# Shaping a nanobody against a cytochrome b5 heme-binding domain

A surface that mixes aromatic rings and methionines with lysines sets a binder two tasks: covering the nonpolar groups and accommodating the charges beside them. The site studied here, on a eukaryotic cytochrome b5 heme-binding domain-containing protein, presents this mixture across its helices and loops.

Target sequence: MEFTPAQLIQYNGTDPSKPIYVAIKGRVFDVTTGKSFYGPGGAYAMFAGKDASRALAKMSKNDDDVTPSLDGLTEKEMGVLSDWEKKFEAKYPVVGRVV

Starting nanobody: QVQLVETGGGLVQAGGSLRLSCAASGNDFSMYDYGWFRQAPGKQRELVAAIYLFDITNYADSVKGRFTISRDNTKGSVYLQMNSLKPEDTAVYYCAAKEGLVNPDGYYYWGRGTQVTVSS

Computed backbone of the complex, before any changes:
Amino acid sequence: MEFTPAQLIQYNGTDPSKPIYVAIKGRVFDVTTGKSFYGPGGAYAMFAGKDASRALAKMSKNDDDVTPSLDGLTEKEMGVLSDWEKKFEAKYPVVGRVV
Amino acid sequence: QVQLVETGGGLVQAGGSLRLSCAASGNDFSMYDYGWFRQAPGKQRELVAAIYLFDITNYADSVKGRFTISRDNTKGSVYLQMNSLKPEDTAVYYCAAKEGLVNPDGYYYWGRGTQVTVSS
């Protein structure tokens, strides 16, 4: 399934009848089993319903970094992002892609 | 593989202070969440303070305003500053770790603990 940013934000955990999604490297992960992290009040709730690619690459909580853009990332930052993608892939199902 | 070593425990008078340290090795330190837990005799182990990625912290209500968790990514160490100590704070204190972002409900790596005793 394909998700625009406007569609993705609907899965940010504020509607308890919906799953919680996080996008990483163009892939949308269902993180609902991680609700204590990604649900309202969770430590990582700022990523729920959003693309976290740049934020994870840079290890940044700045709102401007919660975006799919990989522009200007160093090889080290890309490596960090790939490591996070692998960890998410091992834990959470993929349900689509970002468009 | 991840090893956690606590130091800084001891005997202290009520109202006093202690600083616990936890040295982490065998991991990429900055990509992990850390917690301090404590267990008093006959009681269940409880989370005292947690530090997550991006320096997000959480505290048990019983220690808010008195205890501060922090970390030094350069040294690979986690700290618990304990002020205004009470006899009820007497326990073995454990450092714990888990990979950040993906493991919400369990700490997988544990230190051996350090005893804190607060005398009245």

All structures and effects below are computed predictions about the interface, not measurements. Each variant is compared with its parent, the best design so far, and every swap is in the binder. Numbering is sequential along each chain rather than by antibody convention.

## 1. Position 54

The first swap is F to D at position 54, in CDR2, where the ring contacts target Y44, M46, F47, M59, S60 and K61. Predicted affinity falls sharply. No reliable complex emerges, probably because a small, charged side chain suits this largely nonpolar pocket poorly.

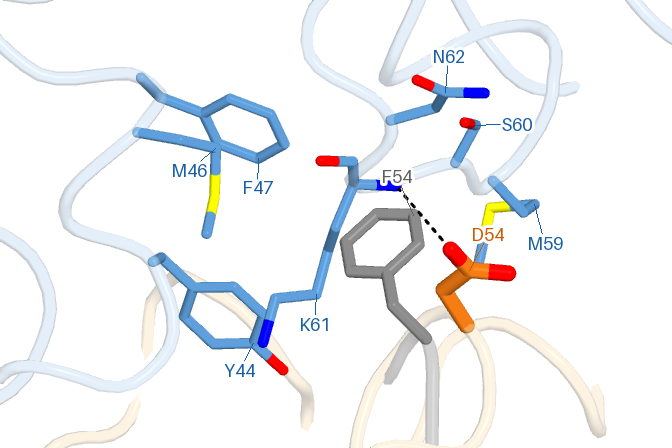
F to D at position 54 near target Y44, F47 and M59, with the old side chain gray, the new one orange and target residues blue. Only one of the repeated predictions is pictured each time, with dashes for its possible hydrogen bonds; the text goes by what most predictions agree on, which may be fewer bonds.

## 2. Positions 98, 99 and 103

CDR3 takes K to P at position 98, E to D at 99 and N to S at 103. K98 and N103 graze target F37, while E99 lies against target K87. The variant ranks far worse. D99 forms a salt bridge with target K91, but binder L101 loses contact with target F47 and L56 and its backbone hydrogen bond to Y38. Proline may distort the loop.

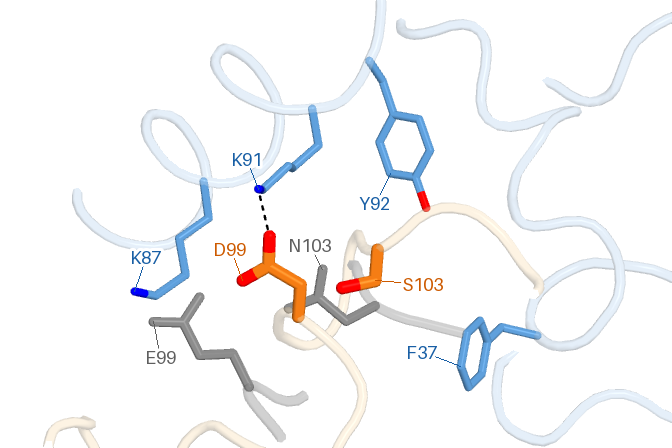
N to S at position 103 and E to D at 99, with target F37, K87 and K91.

## 3. Positions 53, 54 and 99

This variant combines L to Q at position 53, F to V at 54 and E to Y at 99. L53 contacts target Y44, M59 and W84, F54 occupies its pocket, and E99 meets target K87. The combination is predicted to weaken binding greatly. Its placement is uncertain, perhaps because CDR2 loses nonpolar surface at adjacent positions.

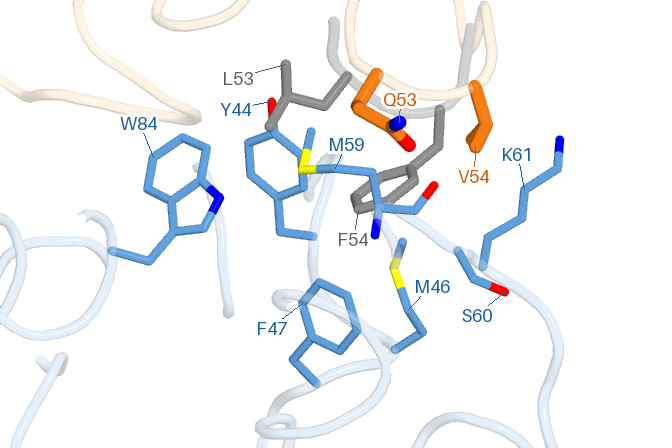
F to V at position 54 and L to Q at 53, overlaid on the parent's pose near target Y44, M59 and W84.

## 4. Positions 30, 54 and 101

The swaps are S to G at position 30, F to L at 54 and L to P at 101. S30 brushes target M59, F54 fills its pocket, and L101 sits among target Y44, F47, L56, W84 and F88, its backbone bonded to Y38. A much weaker binder is expected. No dependable pose results; proline, short and lacking a backbone NH, may be unable to replace this leucine.

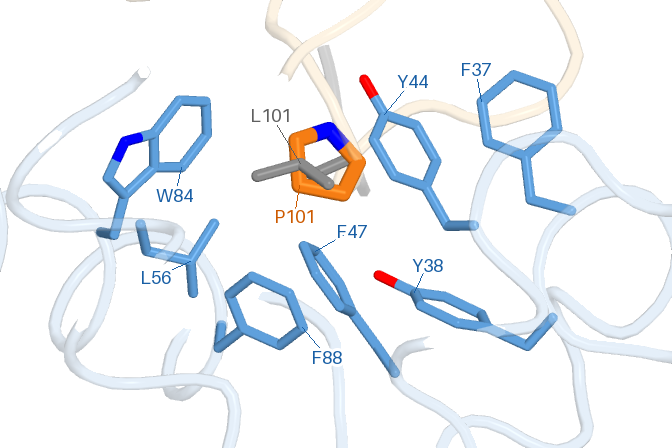
L to P at position 101, among target Y38, F47, W84 and F88.

## 5. Positions 56, 103 and 108

Here I to G at position 56 joins N to D at 103 and Y to H at 108. I56 rests on target A43, N103 skims target F37, and Y108 has no lasting partner. Predicted affinity rises, and this variant becomes the parent. G56 gives up its contact and the others gain none, leaving the improvement unexplained.

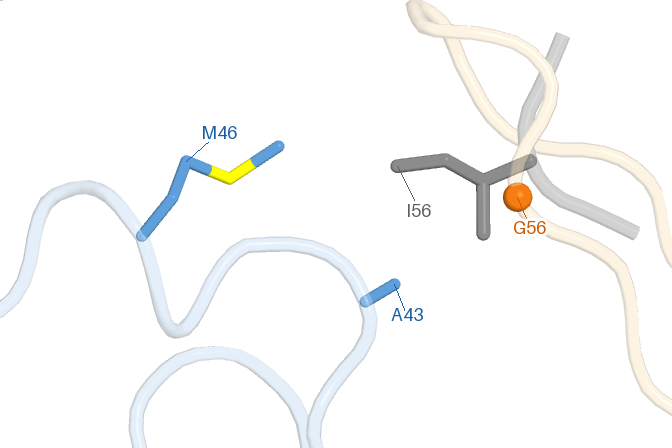
I to G at position 56, near target A43 and M46.

## 6. Position 56

The swap G to I at position 56 restores a side chain where glycine makes no stable contact. The ranking is essentially unchanged, so the parent stays. Isoleucine again meets target A43, suggesting that the previous gain comes from D103, H108 or both.

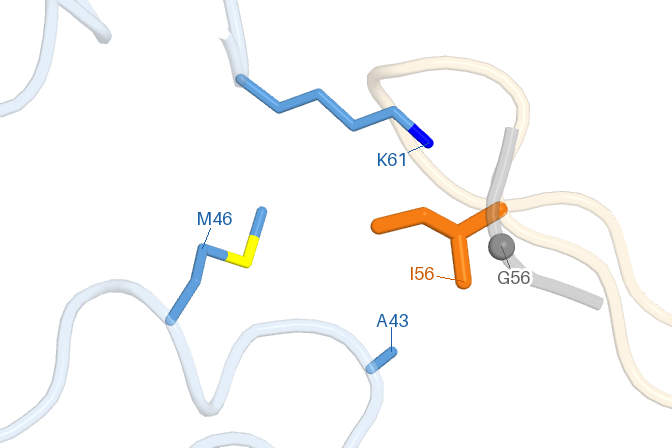
G to I at position 56, near target A43, M46 and K61.

## 7. Positions 54, 100 and 102

Next come F to L at position 54, G to A at 100 and V to L at 102. F54 sits in its pocket, G100 grazes target Y44 and W84, and V102 contacts target K87, F88, K91 and Y92. The set is computed to be unfavorable. L54 loses target Y44 and M46, while L102 keeps its neighbors and adds a backbone bond to K91. Added bulk in CDR3 may strain the loop, though no swap is isolated.

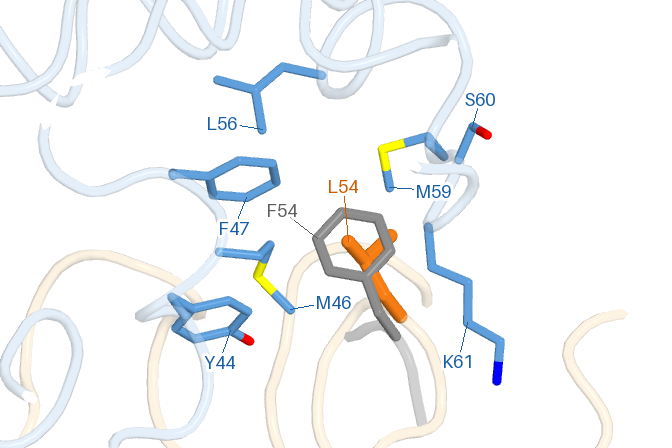
F to L at position 54, among target Y44, M46, F47 and M59.

## 8. Positions 52, 101 and 103

This variant carries Y to G at position 52, L to E at 101 and D to L at 103. Y52 covers target A43 and Y44, L101 occupies the target's aromatic cluster, and D103 skims target F37. It ranks much worse. The complex cannot be placed reliably, plausibly because a ring disappears while a charge enters nonpolar surroundings.

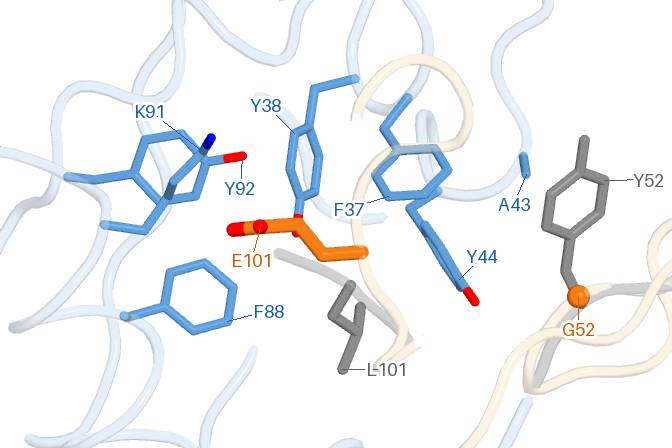
L to E at position 101 and Y to G at 52, overlaid on the parent's pose near target Y38, Y44 and F88.

## 9. Positions 34, 56 and 58

Three residues without persistent target contacts change: Y to F at position 34, G to I at 56 and N to K at 58. Together they are predicted to strengthen binding, and all pass into the new parent. I56 and K58 meet target A43, and K58 hydrogen-bonds to the backbone of target G41. Binder K98 settles against target F37, and binder E99 pairs with target K87. Since I56 alone was neutral, lysine's reach is a likely contributor, though F34 may also matter.

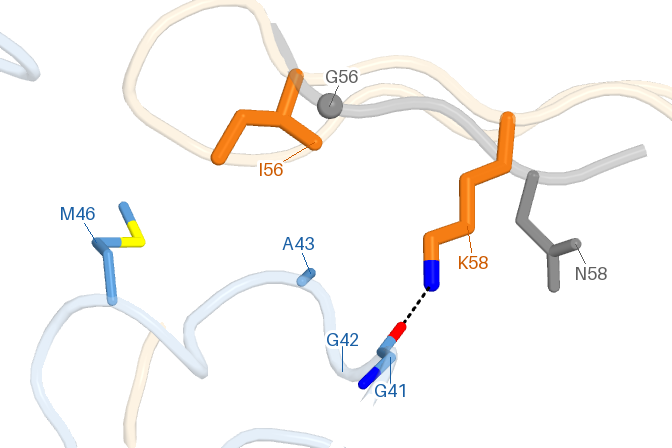
N to K at position 58 and G to I at 56, beside target G41 and A43.

## 10. Position 33

In CDR1, D to G at position 33 replaces a side chain hydrogen-bonded to target Y44. Predicted affinity drops steeply. Glycine makes no lasting contact, suggesting that the carboxylate is an important partner for the tyrosine hydroxyl.

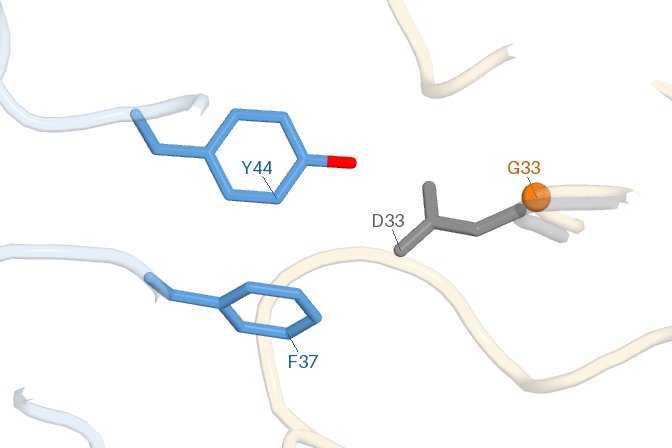
D to G at position 33, near target F37 and Y44.

## 11. Positions 31, 33 and 103

The swaps are M to L at position 31, D to S at 33 and D to S at 103. The old residues respectively contact target W84, bond to Y44 and brush F37. This is computed to be strongly unfavorable. Those contacts persist, but binder L101 loses target F47 and binder V102 its backbone bond to target Y92. Removing two acids from a lysine-bordered interface may contribute.

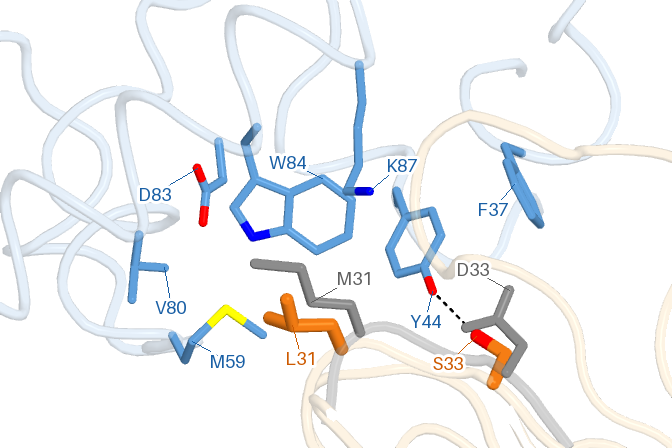
M to L at position 31 and D to S at 33, near target Y44 and W84.

## 12. Position 52

The swap Y to E at position 52 replaces a ring lying against target F37, A43 and Y44. The result is expected to be a far weaker binder. Glutamate only skims A43 and Y44, and binder L53 and K58 lose their hydrogen bonds to target Y44 and G41. The ring probably helps seat all of CDR2.

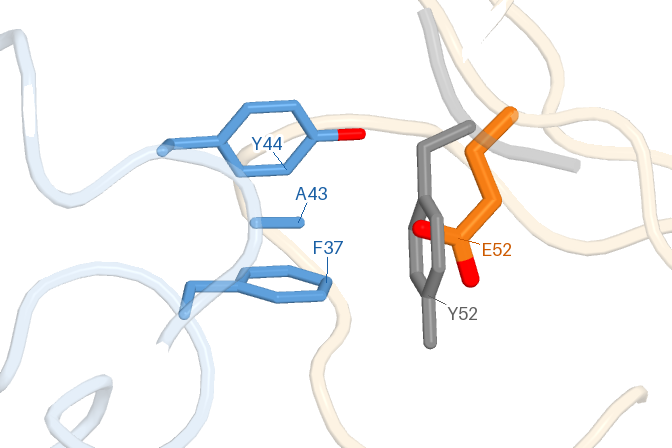
Y to E at position 52, beside target F37, A43 and Y44.

## 13. Positions 53, 103 and 104

Here L to I at position 53 accompanies D to R at 103 and P to I at 104. L53 bonds through its backbone to target Y44, D103 grazes target F37, and P104 contacts target G34 and F37, with a backbone bond to S36. Predicted affinity falls. I104 additionally reaches target T33 and K91, but both backbone bonds vanish, which may outweigh the extra packing.

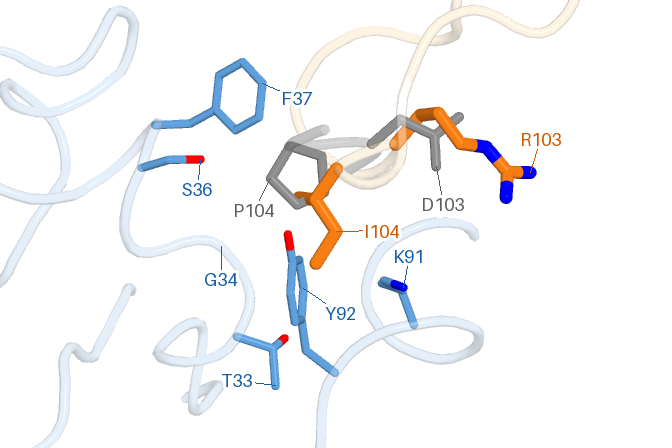
P to I at position 104 and D to R at 103, near target S36, F37 and K91.

## 14. Positions 52, 100 and 101

This variant has Y to M at position 52, G to M at 100 and L to F at 101. Y52 contacts target F37, A43 and Y44, G100 brushes target Y44 and W84, and L101 fills the aromatic cluster. It ranks far below the parent. No trustworthy pose is found; the larger CDR3 side chains may overfill the site despite being nonpolar.

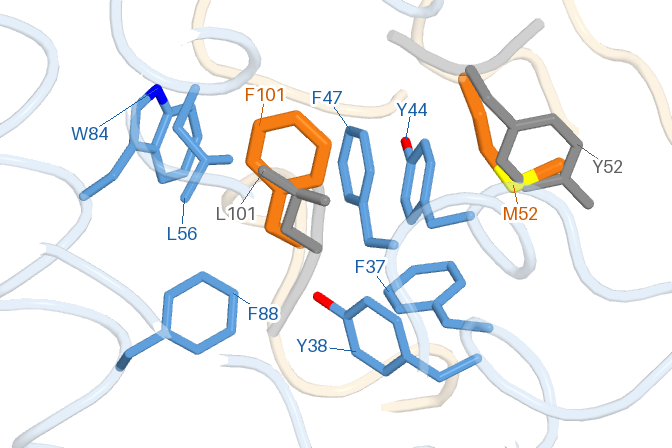
L to F at position 101 and Y to M at 52, near target F37, Y44 and W84.

## 15. Position 98

The swap K to R at position 98 alters a residue lying against target F37. It is computed to be favorable and is carried forward. Arginine keeps that contact, and its flat guanidinium group may suit the ring better. Contacts also shift nearby: binder L101 gains target Y38 packing and loses L56, and it replaces binder V102 in bonding to target Y92.

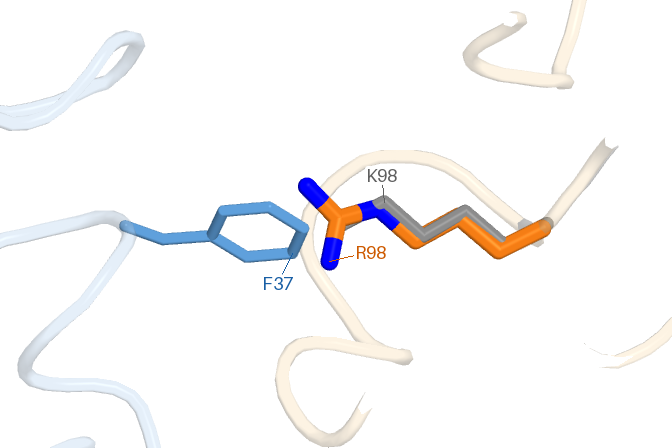
K to R at position 98, beside target F37.

## 16. Position 54

Now F to L at position 54 is made alone, replacing the ring in the pocket around target F47 and M59. Predicted affinity holds about level, and the parent stays. Leucine loses target Y44 and M46 but retains F47, M59, S60 and K61, apparently filling enough of the pocket. This swap alone is therefore unlikely to explain variants 4 and 7.

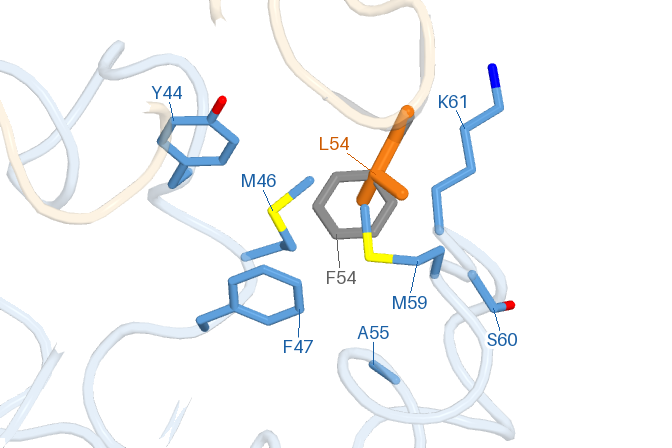
F to L at position 54, among target F47, M59, S60 and K61.

## 17. Positions 30, 54 and 56

The swaps are S to Q at position 30, F to V at 54 and I to T at 56. S30 grazes target M59, F54 fills its pocket, and I56 contacts target A43 and M46. They are predicted to weaken binding. V54 reaches only target S60 and K61, and T56 merely brushes K61. Valine is probably too short to reach the pocket's nonpolar residues.

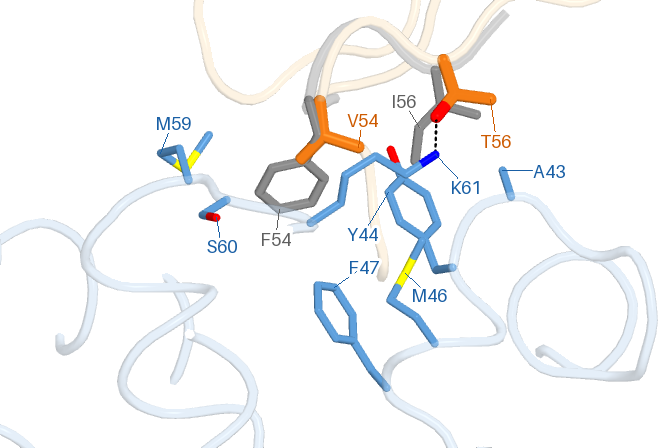
F to V at position 54 and I to T at 56, near target A43, F47 and M59.

## 18. Positions 54, 98 and 105

This variant combines F to L at position 54, R to L at 98 and D to F at 105. F54 occupies its pocket, R98 meets target F37, and D105 forms a salt bridge with target K91. Predicted affinity falls substantially. L98 retains F37 and F105 contacts target T33 and K91, but the salt bridge disappears, as does binder E99's with target K87. With L54 tolerated alone, the lost CDR3 charges are the likelier cause.

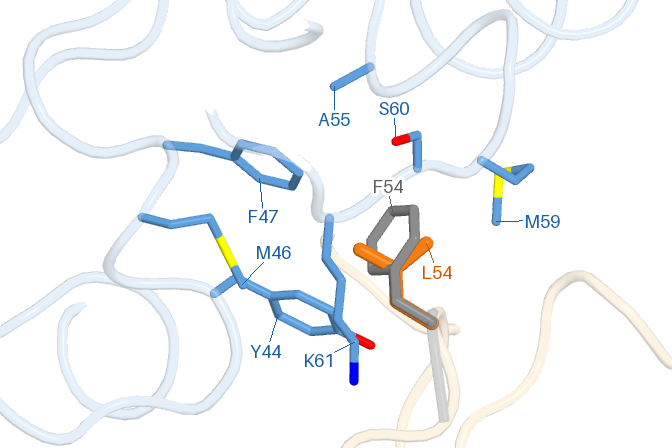
F to L at position 54, among target Y44, F47 and M59.

## What the target wants from a binder

Variant 15 is the best design, ranking far better than the start, with a confidently predicted interface. It carries Y to F at position 34, N to K at 58, K to R at 98, N to D at 103 and Y to H at 108.

Final nanobody: QVQLVETGGGLVQAGGSLRLSCAASGNDFSMYDFGWFRQAPGKQRELVAAIYLFDITKYADSVKGRFTISRDNTKGSVYLQMNSLKPEDTAVYYCAAREGLVDPDGYHYWGRGTQVTVSS

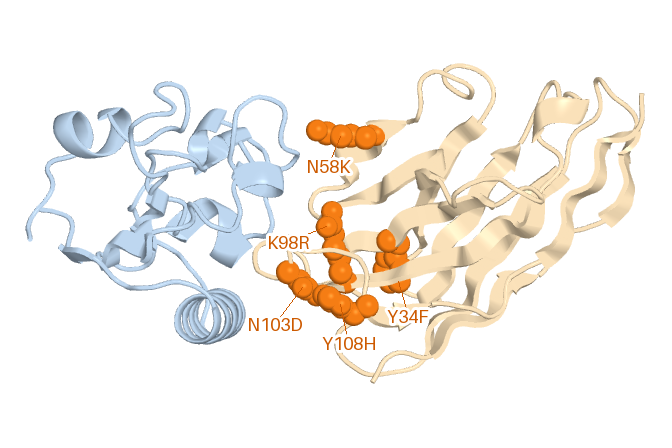
The final complex, with the target pale blue, the binder pale orange and side chains differing from the start as orange spheres.

The predictions favor a nonpolar core with well-placed polar partners. Single swaps support the binder's D33 and Y52 beside target Y44, phenylalanine or leucine at 54 against target F47 and M59, and arginine at 98 against target F37.

Contacts and combined swaps give less direct support to binder L53 against target M59 and W84, L101 within the aromatic cluster, and V102 and P104 alongside it. They also favor K58 reaching the target's G41 backbone, and acids at 99 and 105 facing target K87 and K91. Position 56 tolerates glycine or isoleucine.

The changes to avoid, on these predictions, are acids at 52 or 54, glycine at 33 and, more tentatively, valine at 54, replacement of L101, or loss of the CDR3 salt bridges.